# Reading an interface: a minibinder for an Agenet domain-containing protein

Target, an Agenet domain-containing protein (possibly a single domain of it): MHAPQEQPGPAEHTDATAWSPPEEETRPVFQPVEVRFEDGRWAVGRINAWWQAEDGRLWCRLRVMGDGSEARWLPYDPERVSLLPSHGL

Starting binder, a helical minibinder of 88 residues: SAAEILAIFREDSRMIMGVFMMFAEKQEDEKKVDAVAKKYMSYAQNVSNEFLKRLSSEKDIKKLNEIRDNTISNLKTVKDESIEALRQ

Here is the predicted structure of the unmutated complex.
């Protein structure tokens, strides 16, 4: 299985990172996460907003740390994006 | 069991990473945060890989528990050093 299907990268999309759901429907959060890549590497990131589409699909605004990338809206995939404890230490 | 030992390791290492991220969120210097985070992630990945190798080859459960505890202690120390680096 290639990288999880929700991470194929939108080919030909020059502004895929510009897409955003309606701002008034988003729920701002701070949620640290682990992101697992197809090759077994992982990185740390954070979700700073949640949005639920009309079809019930959950989306998250995710930033991966360590590579300078900006936050992107992606479908939430709990098999690839695992929530880290954010409080209660 | 080895599965139980791994689960504890995963839970503890994830909690330590969560603490680091809480501190990193407060920092203003994005470039510095990314550099420190990259170093910590690389270290954590390396020690996790080493632990998995020991888990697959070592049969002594008591020794595996000791290795896990020592590895977690090292992760905590490096997490503290990483947080201090963010403050400077």
């Amino acid at each position: 299985m290639h990288a999880p299907q929700e991470q194929p990268g939108p080919a030909e999309h020059t502004d895929a990172t510009a897409w955003s759901p309606p701002e008034e429907e988003t729920r701002p959060v701070f949620q640290p996460v682990e992101v697992r890549f197809e090759d077994g590497r992982w990185a740390v990131g954070r979700i700073n907003a949640w949005w639920q589409a009309e079809d019930g699909r959950l989306w998250c605004r995710l930033r991966v740390m360590g590579d300078g990338s900006e936050a992107r809206w992606l479908p939430y995939d709990p098999e690839r994006v695992s929530l880290l404890p954010s409080h209660g230490l | 069991s080895a599965a139980e030992i791994l689960a504890i390791f995963r839970e503890d290492s994830r909690m330590i990473m969560g603490v680091f991220m809480m501190f990193a969120e407060k920092q203003e210097d994005e470039k510095k945060v990314d550099a420190v985070a990259k170093k910590y992630m690389s270290y954590a990945q390396n020690v996790s890989n080493e632990f998995l190798k020991r888990l697959s080859s070592e049969k002594d459960i008591k020794k595996l528990n000791e290795i896990r505890d020592n590895t977690i202690s090292n992760l905590k120390t490096v997490k503290d050093e990483s947080i201090e680096a963010l403050r400077q």

The target's site combines strand residues, including Pro32, Glu34, Trp42 to Arg46 and Arg63, with loops carrying Phe30, Met65 to Gly68 and Leu84 to Leu89. The binder meets it with helices 1 and 2.

All structures and binding outcomes here are computer predictions, not measurements. Each round makes replacements in the template, the best binder so far.

## Round 1

Problem: The binder's Ser13 has no steady target contact, and its Met15 packs against target Leu89. Do methionine in place of Ser13 and valine in place of Met15 compromise predicted binding?

Solution: They don't; they strengthen it, and this variant becomes the template. Met13 lies against target Trp42, while Val15 grazes target Pro85 and His87. The binder's Arg10 loses its salt bridge to target Glu34 but also leaves the like-charged Arg36. Added nonpolar packing may help, though neither replacement can be credited alone.

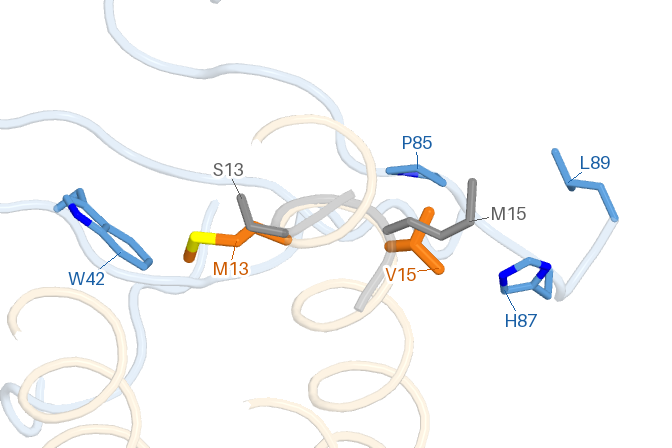
Methionine in place of Ser13 and valine in place of Met15, with old side chains gray, new ones orange, and target Trp42, Pro85, His87 and Leu89 blue. Dashes in these pictures mark polar contacts in a single prediction; the text goes by what most predictions agree on, which may be fewer bonds.

## Round 2

Problem: The binder's Met21 nestles among target Pro32, Val44, Gly45, Arg46 and Met65. Would lysine in place of Met21 improve predicted affinity?

Solution: No, predicted affinity drops sharply, and the template stays. No reliable binding pose emerges. Lysine has a similar reach, but probably pays heavily for burying its charge in a mostly nonpolar patch.

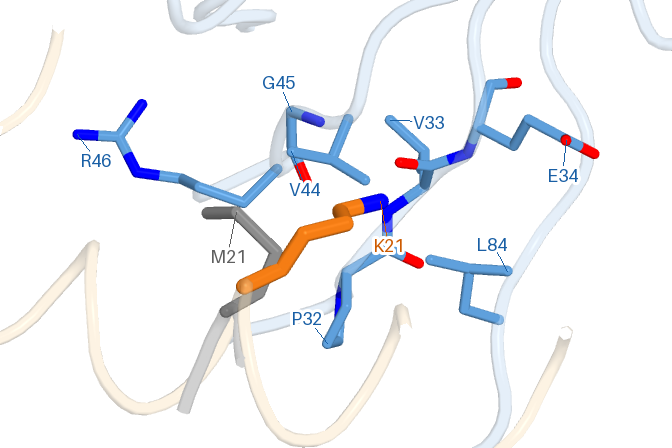
Lysine in place of Met21, overlaid on the template's pose near target Pro32, Val44, Gly45 and Arg46.

## Round 3

Problem: The binder's Lys38 rests on target Gly66. Claim: leucine in place of Lys38 makes a better predicted binder. Agree or disagree?

Solution: Disagree; it is predicted to bind worse and is set aside. Leu38 hardly reaches Gly66, and the binder's Asp34 loses its hydrogen bond to the target's Gly68 backbone. A long, flexible side chain may fit this loop better than a branched one.

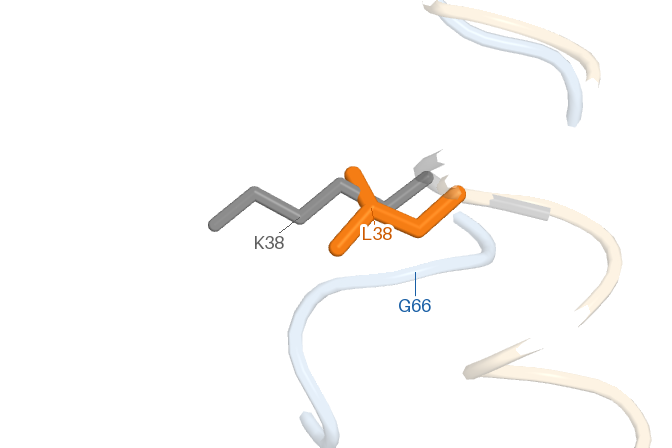
Leucine in place of Lys38, beside target Gly66.

## Round 4

Problem: Lys79, on the binder's helix 3, has no steady target contact. Does arginine in place of Lys79 compromise predicted binding?

Solution: It doesn't; it strengthens it, giving a new template. Arg79 just reaches target Leu89, and the binder's Met22 gains packing on target Pro32 and Ser86. Arginine's longer reach may help hold the target's tail, though so light a touch is only a partial explanation.

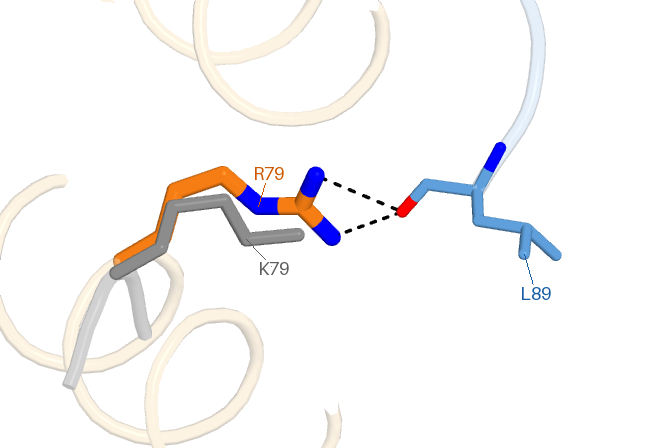
Arginine in place of Lys79, with target Leu89.

## Round 5

Problem: The binder's Met21 sits in the patch around target Val44. Its Asp34 forms a salt bridge with target Arg63 and hydrogen bonds to the backbone of Gly66 and Gly68. Would leucine in place of Met21 and tyrosine in place of Asp34 improve predicted affinity?

Solution: No, predicted affinity falls steeply, and both are dropped. The variant has no dependable pose. Leucine changes the shape offered to the patch and tyrosine removes a charge, but this round cannot separate their effects.

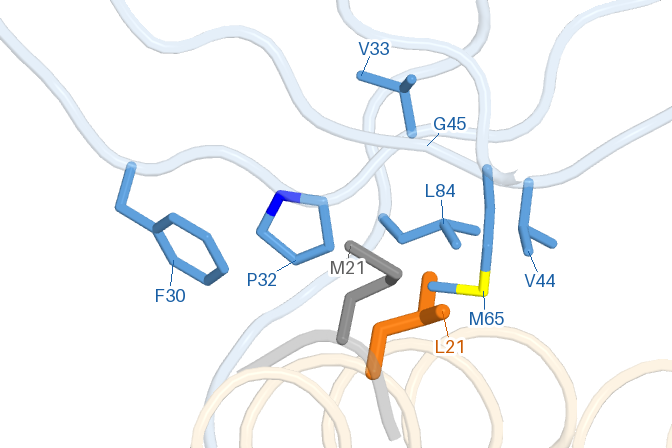
Leucine in place of Met21, with target Phe30, Pro32, Val44 and Met65.

## Round 6

Problem: The binder's Glu30 holds target Arg63 through a salt bridge and a backbone hydrogen bond, and its Arg79 brushes target Leu89. Claim: phenylalanine in place of Glu30 with aspartate in place of Arg79 makes a better predicted binder. Agree or disagree?

Solution: Disagree; it is predicted to bind far worse, with no trustworthy pose, so the template stands. Phenylalanine cannot form the salt bridge, and aspartate puts a short, negative side chain near the end of the target chain. Either could be responsible.

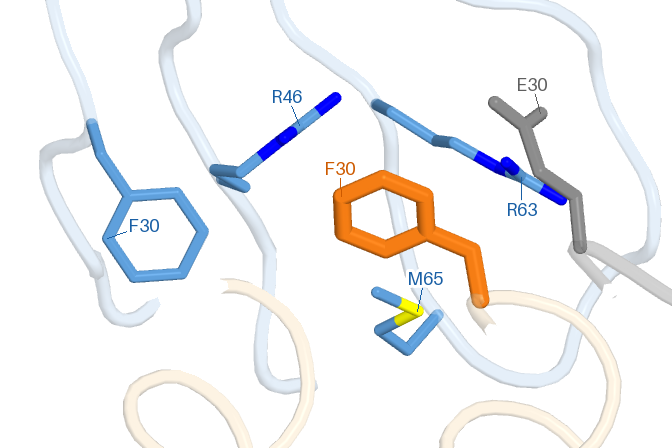
Phenylalanine in place of Glu30, with target Arg46, Arg63 and Met65.

## Round 7

Problem: The binder's Arg14 hydrogen-bonds to target Ser82 and the Leu83 backbone, and lies against Leu84 and Pro85. Its Glu30 pairs with target Arg63. Do glutamate in place of Arg14 and leucine in place of Glu30 compromise predicted binding?

Solution: Yes, severely, and neither is kept. No convincing pose remains. Glutamate cannot donate arginine's hydrogen bonds and may repel target Glu34, while leucine gives up the pairing with Arg63.

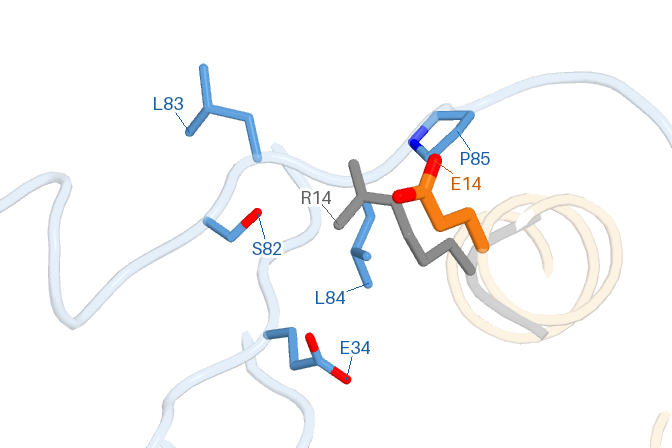
Glutamate in place of Arg14, overlaid on the template's pose near target Glu34, Ser82, Leu83 and Leu84.

## Round 8

Problem: The binder's Gly18 lightly touches target Pro32, Leu84 and Pro85, and its Met41 covers target Ala43, Val44 and Met65. Would aspartate in place of Gly18 and arginine in place of Met41 improve predicted affinity?

Solution: No, predicted affinity plunges, and the template is unchanged. The variant finds no reliable pose. Both replacements bring charge against nonpolar surface, and aspartate adds bulk where there may be little room.

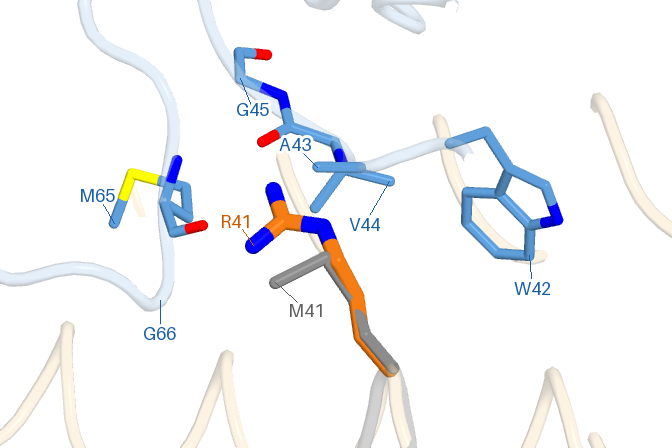
Arginine in place of Met41, overlaid on the template's pose near target Ala43, Val44 and Met65.

## Round 9

Problem: The binder's Met41 spans target Ala43, Val44 and Met65, while its Ala44 grazes target Trp42. Claim: isoleucine in place of Met41 with phenylalanine in place of Ala44 makes a better predicted binder. Agree or disagree?

Solution: Disagree; it is predicted to bind worse and is discarded. Phe44 does pack against target Trp42, but the binder's Met17 loses that contact, and Ile41 keeps only target Val44. Nonpolar character alone seems insufficient; methionine's reach may matter too.

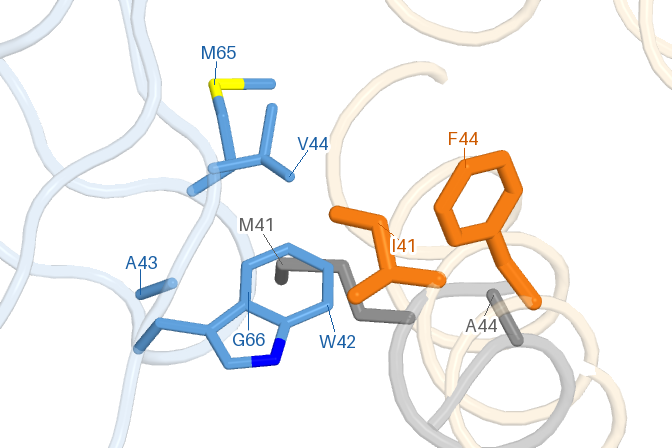
Isoleucine in place of Met41 and phenylalanine in place of Ala44, with target Trp42, Ala43, Val44 and Met65.

## Round 10

Problem: The binder's Arg14 hydrogen-bonds to target Ser82 and Leu83, and its Gln45 rests against target Trp42. Do lysine in place of Arg14 and tryptophan in place of Gln45 compromise predicted binding?

Solution: No, predicted binding is about the same, so the template stays. Lys14 packs on target Leu84 but loses the hydrogen bonds. Trp45 packs on target Trp42 and hydrogen-bonds to its backbone. A gain may offset a loss, or both replacements may simply be tolerated.

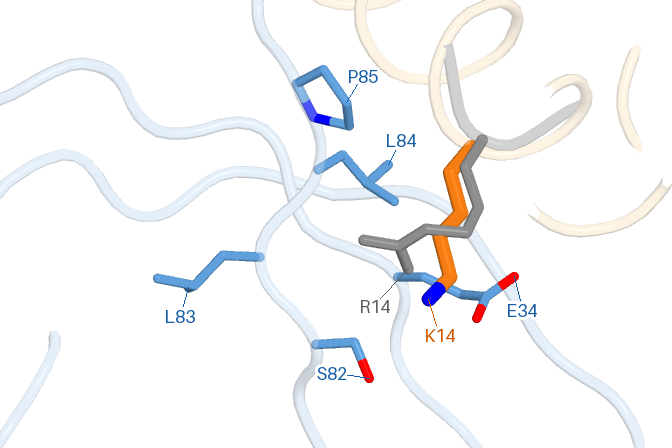
Lysine in place of Arg14, with target Glu34, Ser82, Leu83 and Leu84.

## Round 11

Problem: The binder's Asp34 links target Arg63 with the backbone of Gly66 and Gly68. Would tyrosine in place of Asp34, on its own, improve predicted affinity?

Solution: No, predicted affinity drops sharply, without a dependable pose, and Asp34 stays. A compact carboxylate can pair with arginine while accepting hydrogen bonds from the loop, which a bulky neutral ring probably cannot imitate. This replacement is enough to account for round 5, leaving the effect of leucine at binder position 21 unknown.

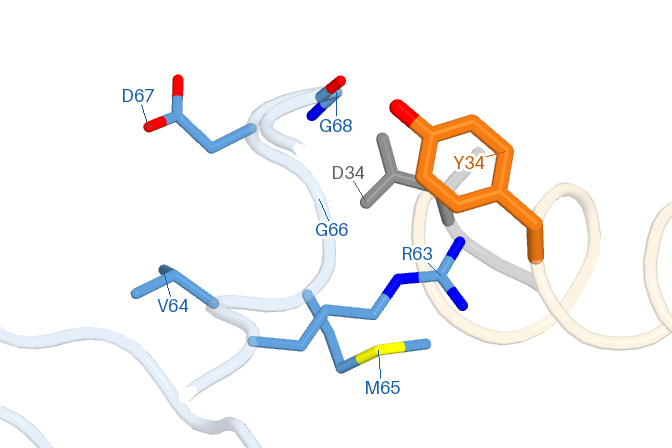
Tyrosine in place of Asp34, with target Arg63, Gly66, Asp67 and Gly68.

## Round 12

Problem: The binder's Arg14 bonds to target Ser82 and Leu83, and its Met21 fills the patch between target Pro32 and Met65. Claim: glutamine in place of Arg14 with alanine in place of Met21 makes a better predicted binder. Agree or disagree?

Solution: Disagree; it is predicted to bind far worse and is not kept. Gln14 retains only packing on target Leu84, and Ala21 merely skims the patch. Lysine lost the same hydrogen bonds in round 10 with little net effect, so the underfilled patch is a plausible cause, though the lost charge may contribute.

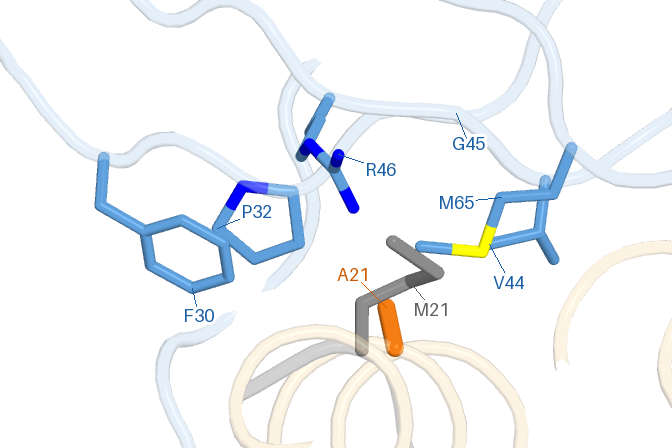
Alanine in place of Met21, with target Phe30, Pro32, Val44 and Met65.

## Round 13

Problem: The binder's Glu30 pairs with target Arg63, and its Ala37 sits against target Met65. Do leucine in place of Glu30 and glycine in place of Ala37 compromise predicted binding?

Solution: Yes, predicted binding is weaker, and the template stands. Leu30 packs against Arg63, whose salt bridge passes to the binder's Glu25. Gly37 scarcely touches Met65 and may loosen the helix. Since a pose survives with Leu30, the glutamate at position 14 probably contributed to the larger loss in round 7.

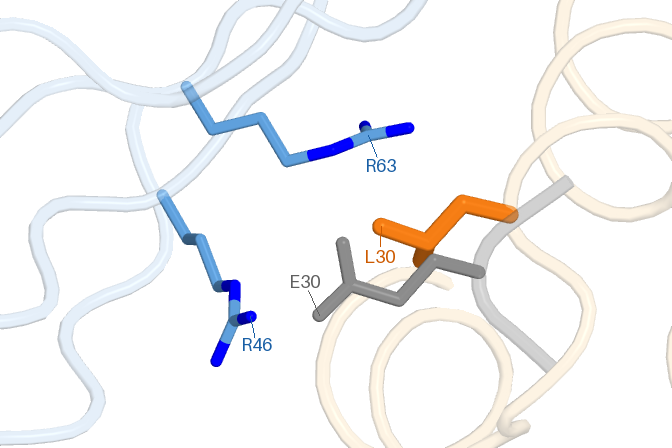
Leucine in place of Glu30, with target Arg46 and Arg63.

## Round 14

Problem: The binder's Met17 packs on target Trp42 and Val44. Its Glu25 touches target Phe30 and forms a salt bridge with Arg46. Would lysine in place of Met17 and alanine in place of Glu25 improve predicted affinity?

Solution: No, predicted affinity drops, and both are set aside. Lys17 keeps the packing and adds a salt bridge to target Glu34, while Ala25 keeps only Phe30. The binder's Met21 and Met41 each lose some packing, so the new ion pair apparently cannot repay the combined losses.

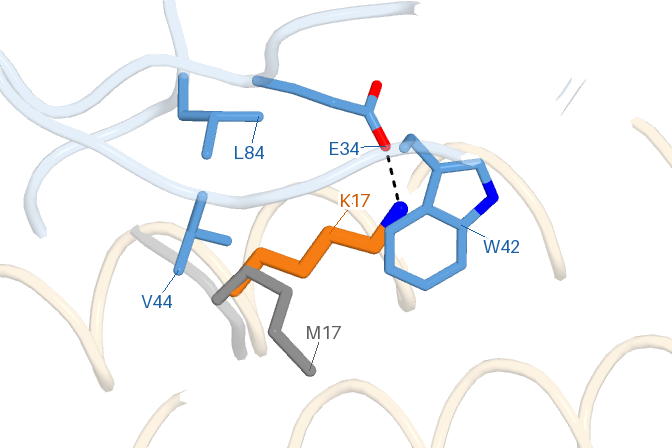
Lysine in place of Met17, with target Glu34, Trp42, Val44 and Leu84.

## Round 15

Problem: The binder's Asp12 has no steady target contact. Claim: lysine in place of Asp12 makes a better predicted binder. Agree or disagree?

Solution: Disagree; it is predicted to bind worse, so Asp12 stays. Lys12 makes no steady contact either, and packing shifts elsewhere along helix 1. The contacts offer no clear explanation.

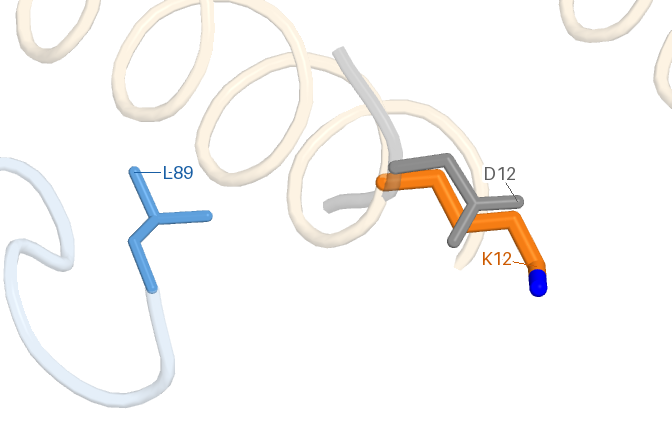
Lysine in place of Asp12, with target Leu89.

## Round 16

Problem: Neither Phe23 nor Ser48 of the binder steadily touches the target. Do methionine in place of Phe23 and alanine in place of Ser48 compromise predicted binding?

Solution: They don't; they strengthen it, and the variant becomes the template. Neither new residue makes steady contact. The binder's Asp12 and Ile16 now pack on target Leu89, while its Glu25 lets go of target Arg46. The effect is presumably indirect, perhaps through helix packing or alanine's preference for helices.

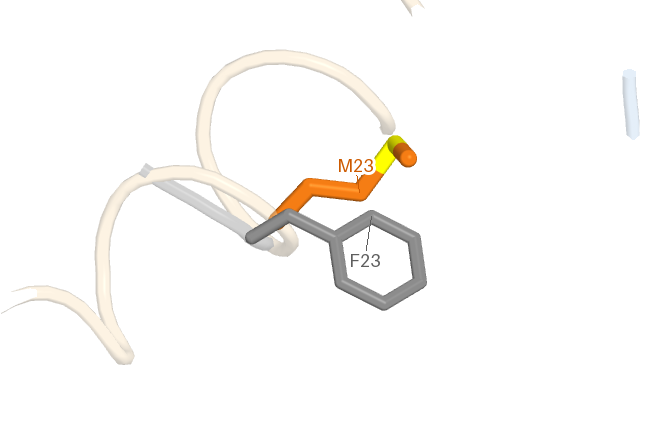
Methionine in place of Phe23, with no target residue close enough to be drawn.

## Round 17

Problem: The binder's Val19 packs against target His87. Would glutamate in place of Val19 improve predicted affinity?

Solution: No, predicted affinity drops, and Val19 stays. Glu19 has no steady contact, and the binder's Asp12 and Val15 lose their packing on target Leu89. The target's tail seems to settle better on nonpolar surface here.

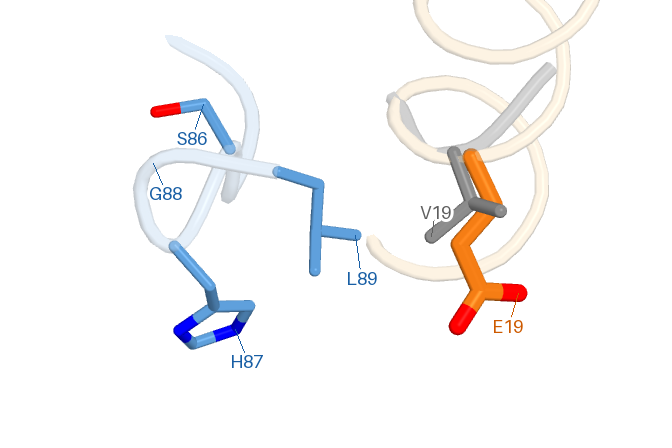
Glutamate in place of Val19, with target Ser86, His87, Gly88 and Leu89.

## Round 18

Problem: The binder's Met21 fills the patch around target Val44, and its Asp34 ties target Arg63 to the Gly66 loop. Claim: alanine in place of Met21 with glutamate in place of Asp34 makes a better predicted binder. Agree or disagree?

Solution: Disagree; it is predicted to bind far worse and is discarded. Ala21 again only skims the patch. The binder's Glu34 hydrogen-bonds to the backbone of target Gly66 and Asp67 but misses Arg63 and Gly68. Aspartate's length may matter, though both variants containing Ala21 do badly, so glutamate cannot be blamed alone.

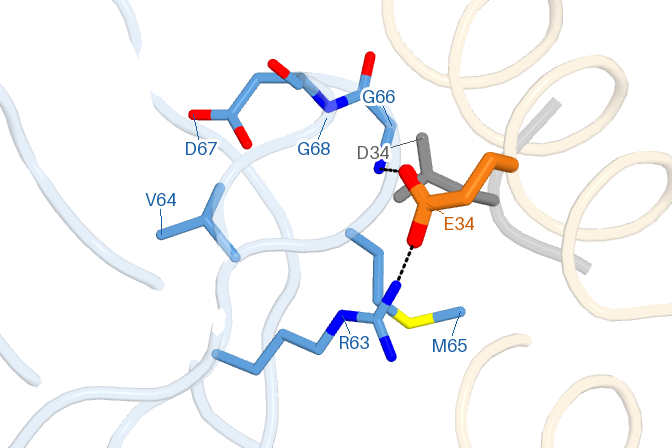
Glutamate in place of Asp34, with target Arg63, Gly66, Asp67 and Gly68.

## Round 19

Problem: The binder's Glu25 rests on target Phe30, and its Glu30 forms a salt bridge with target Arg63. Do leucine in place of Glu25 and arginine in place of Glu30 compromise predicted binding?

Solution: Yes, greatly, and the template stands. No reliable pose is found. Together they remove negative charge near target Arg46 and Arg63 and add a positive one, so repulsion is a likely cause.

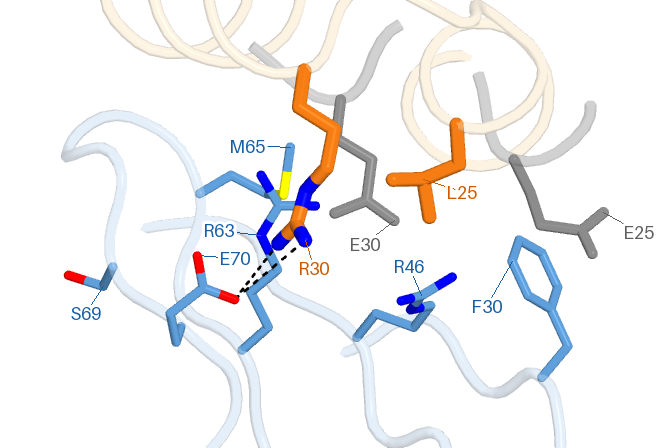
Leucine in place of Glu25 and arginine in place of Glu30, with target Phe30, Arg46 and Arg63.

## The best design

The template from round 16 is the best overall, with a confidently modelled interface and far better predicted binding than the start. It carries Met13, Val15, Met23, Ala48 and Arg79.

Final sequence: SAAEILAIFREDMRVIMGVFMMMAEKQEDEKKVDAVAKKYMSYAQNVANEFLKRLSSEKDIKKLNEIRDNTISNLKTVRDESIEALRQ

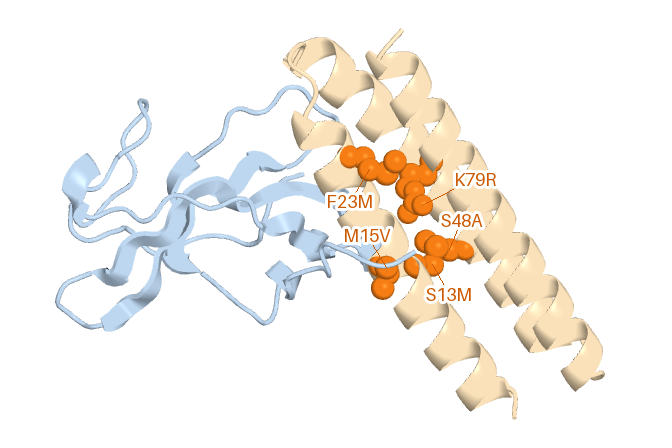
The whole final complex, with the target pale blue, the binder pale orange and side chains that differ from the start as orange spheres.

## What this target wants

At the center, the predictions favor long, flexible, nonpolar side chains. The binder's Met17, Met21 and Met41 converge on target Val44, with Met22 covering target Phe30 and Pro32 and Ala37 meeting target Met65. Avoid charge at position 21. Variants that shorten 21 or 41, or put charge at 17, 18 or 41, also fare worse, though always with a second replacement.

Near target Arg63 and the Gly66 loop, the predictions favor acidic binder residues, Asp34 most clearly and Glu30 alongside it, with Lys38 preferred over leucine. Avoid tyrosine at 34 and, probably, positive charge at 30.

Near target Glu34, Ser82 and Leu83, they favor a positive hydrogen-bond donor at binder position 14. Arginine serves, and lysine is tolerated in company with Trp45.

For the target's tail, Pro85 to Leu89, they favor a nonpolar bed of binder Val15, Ile16 and Val19, edged by Arg79, which hydrogen-bonds to the Leu89 backbone in the final model. Avoid glutamate at 19 and lysine at 12.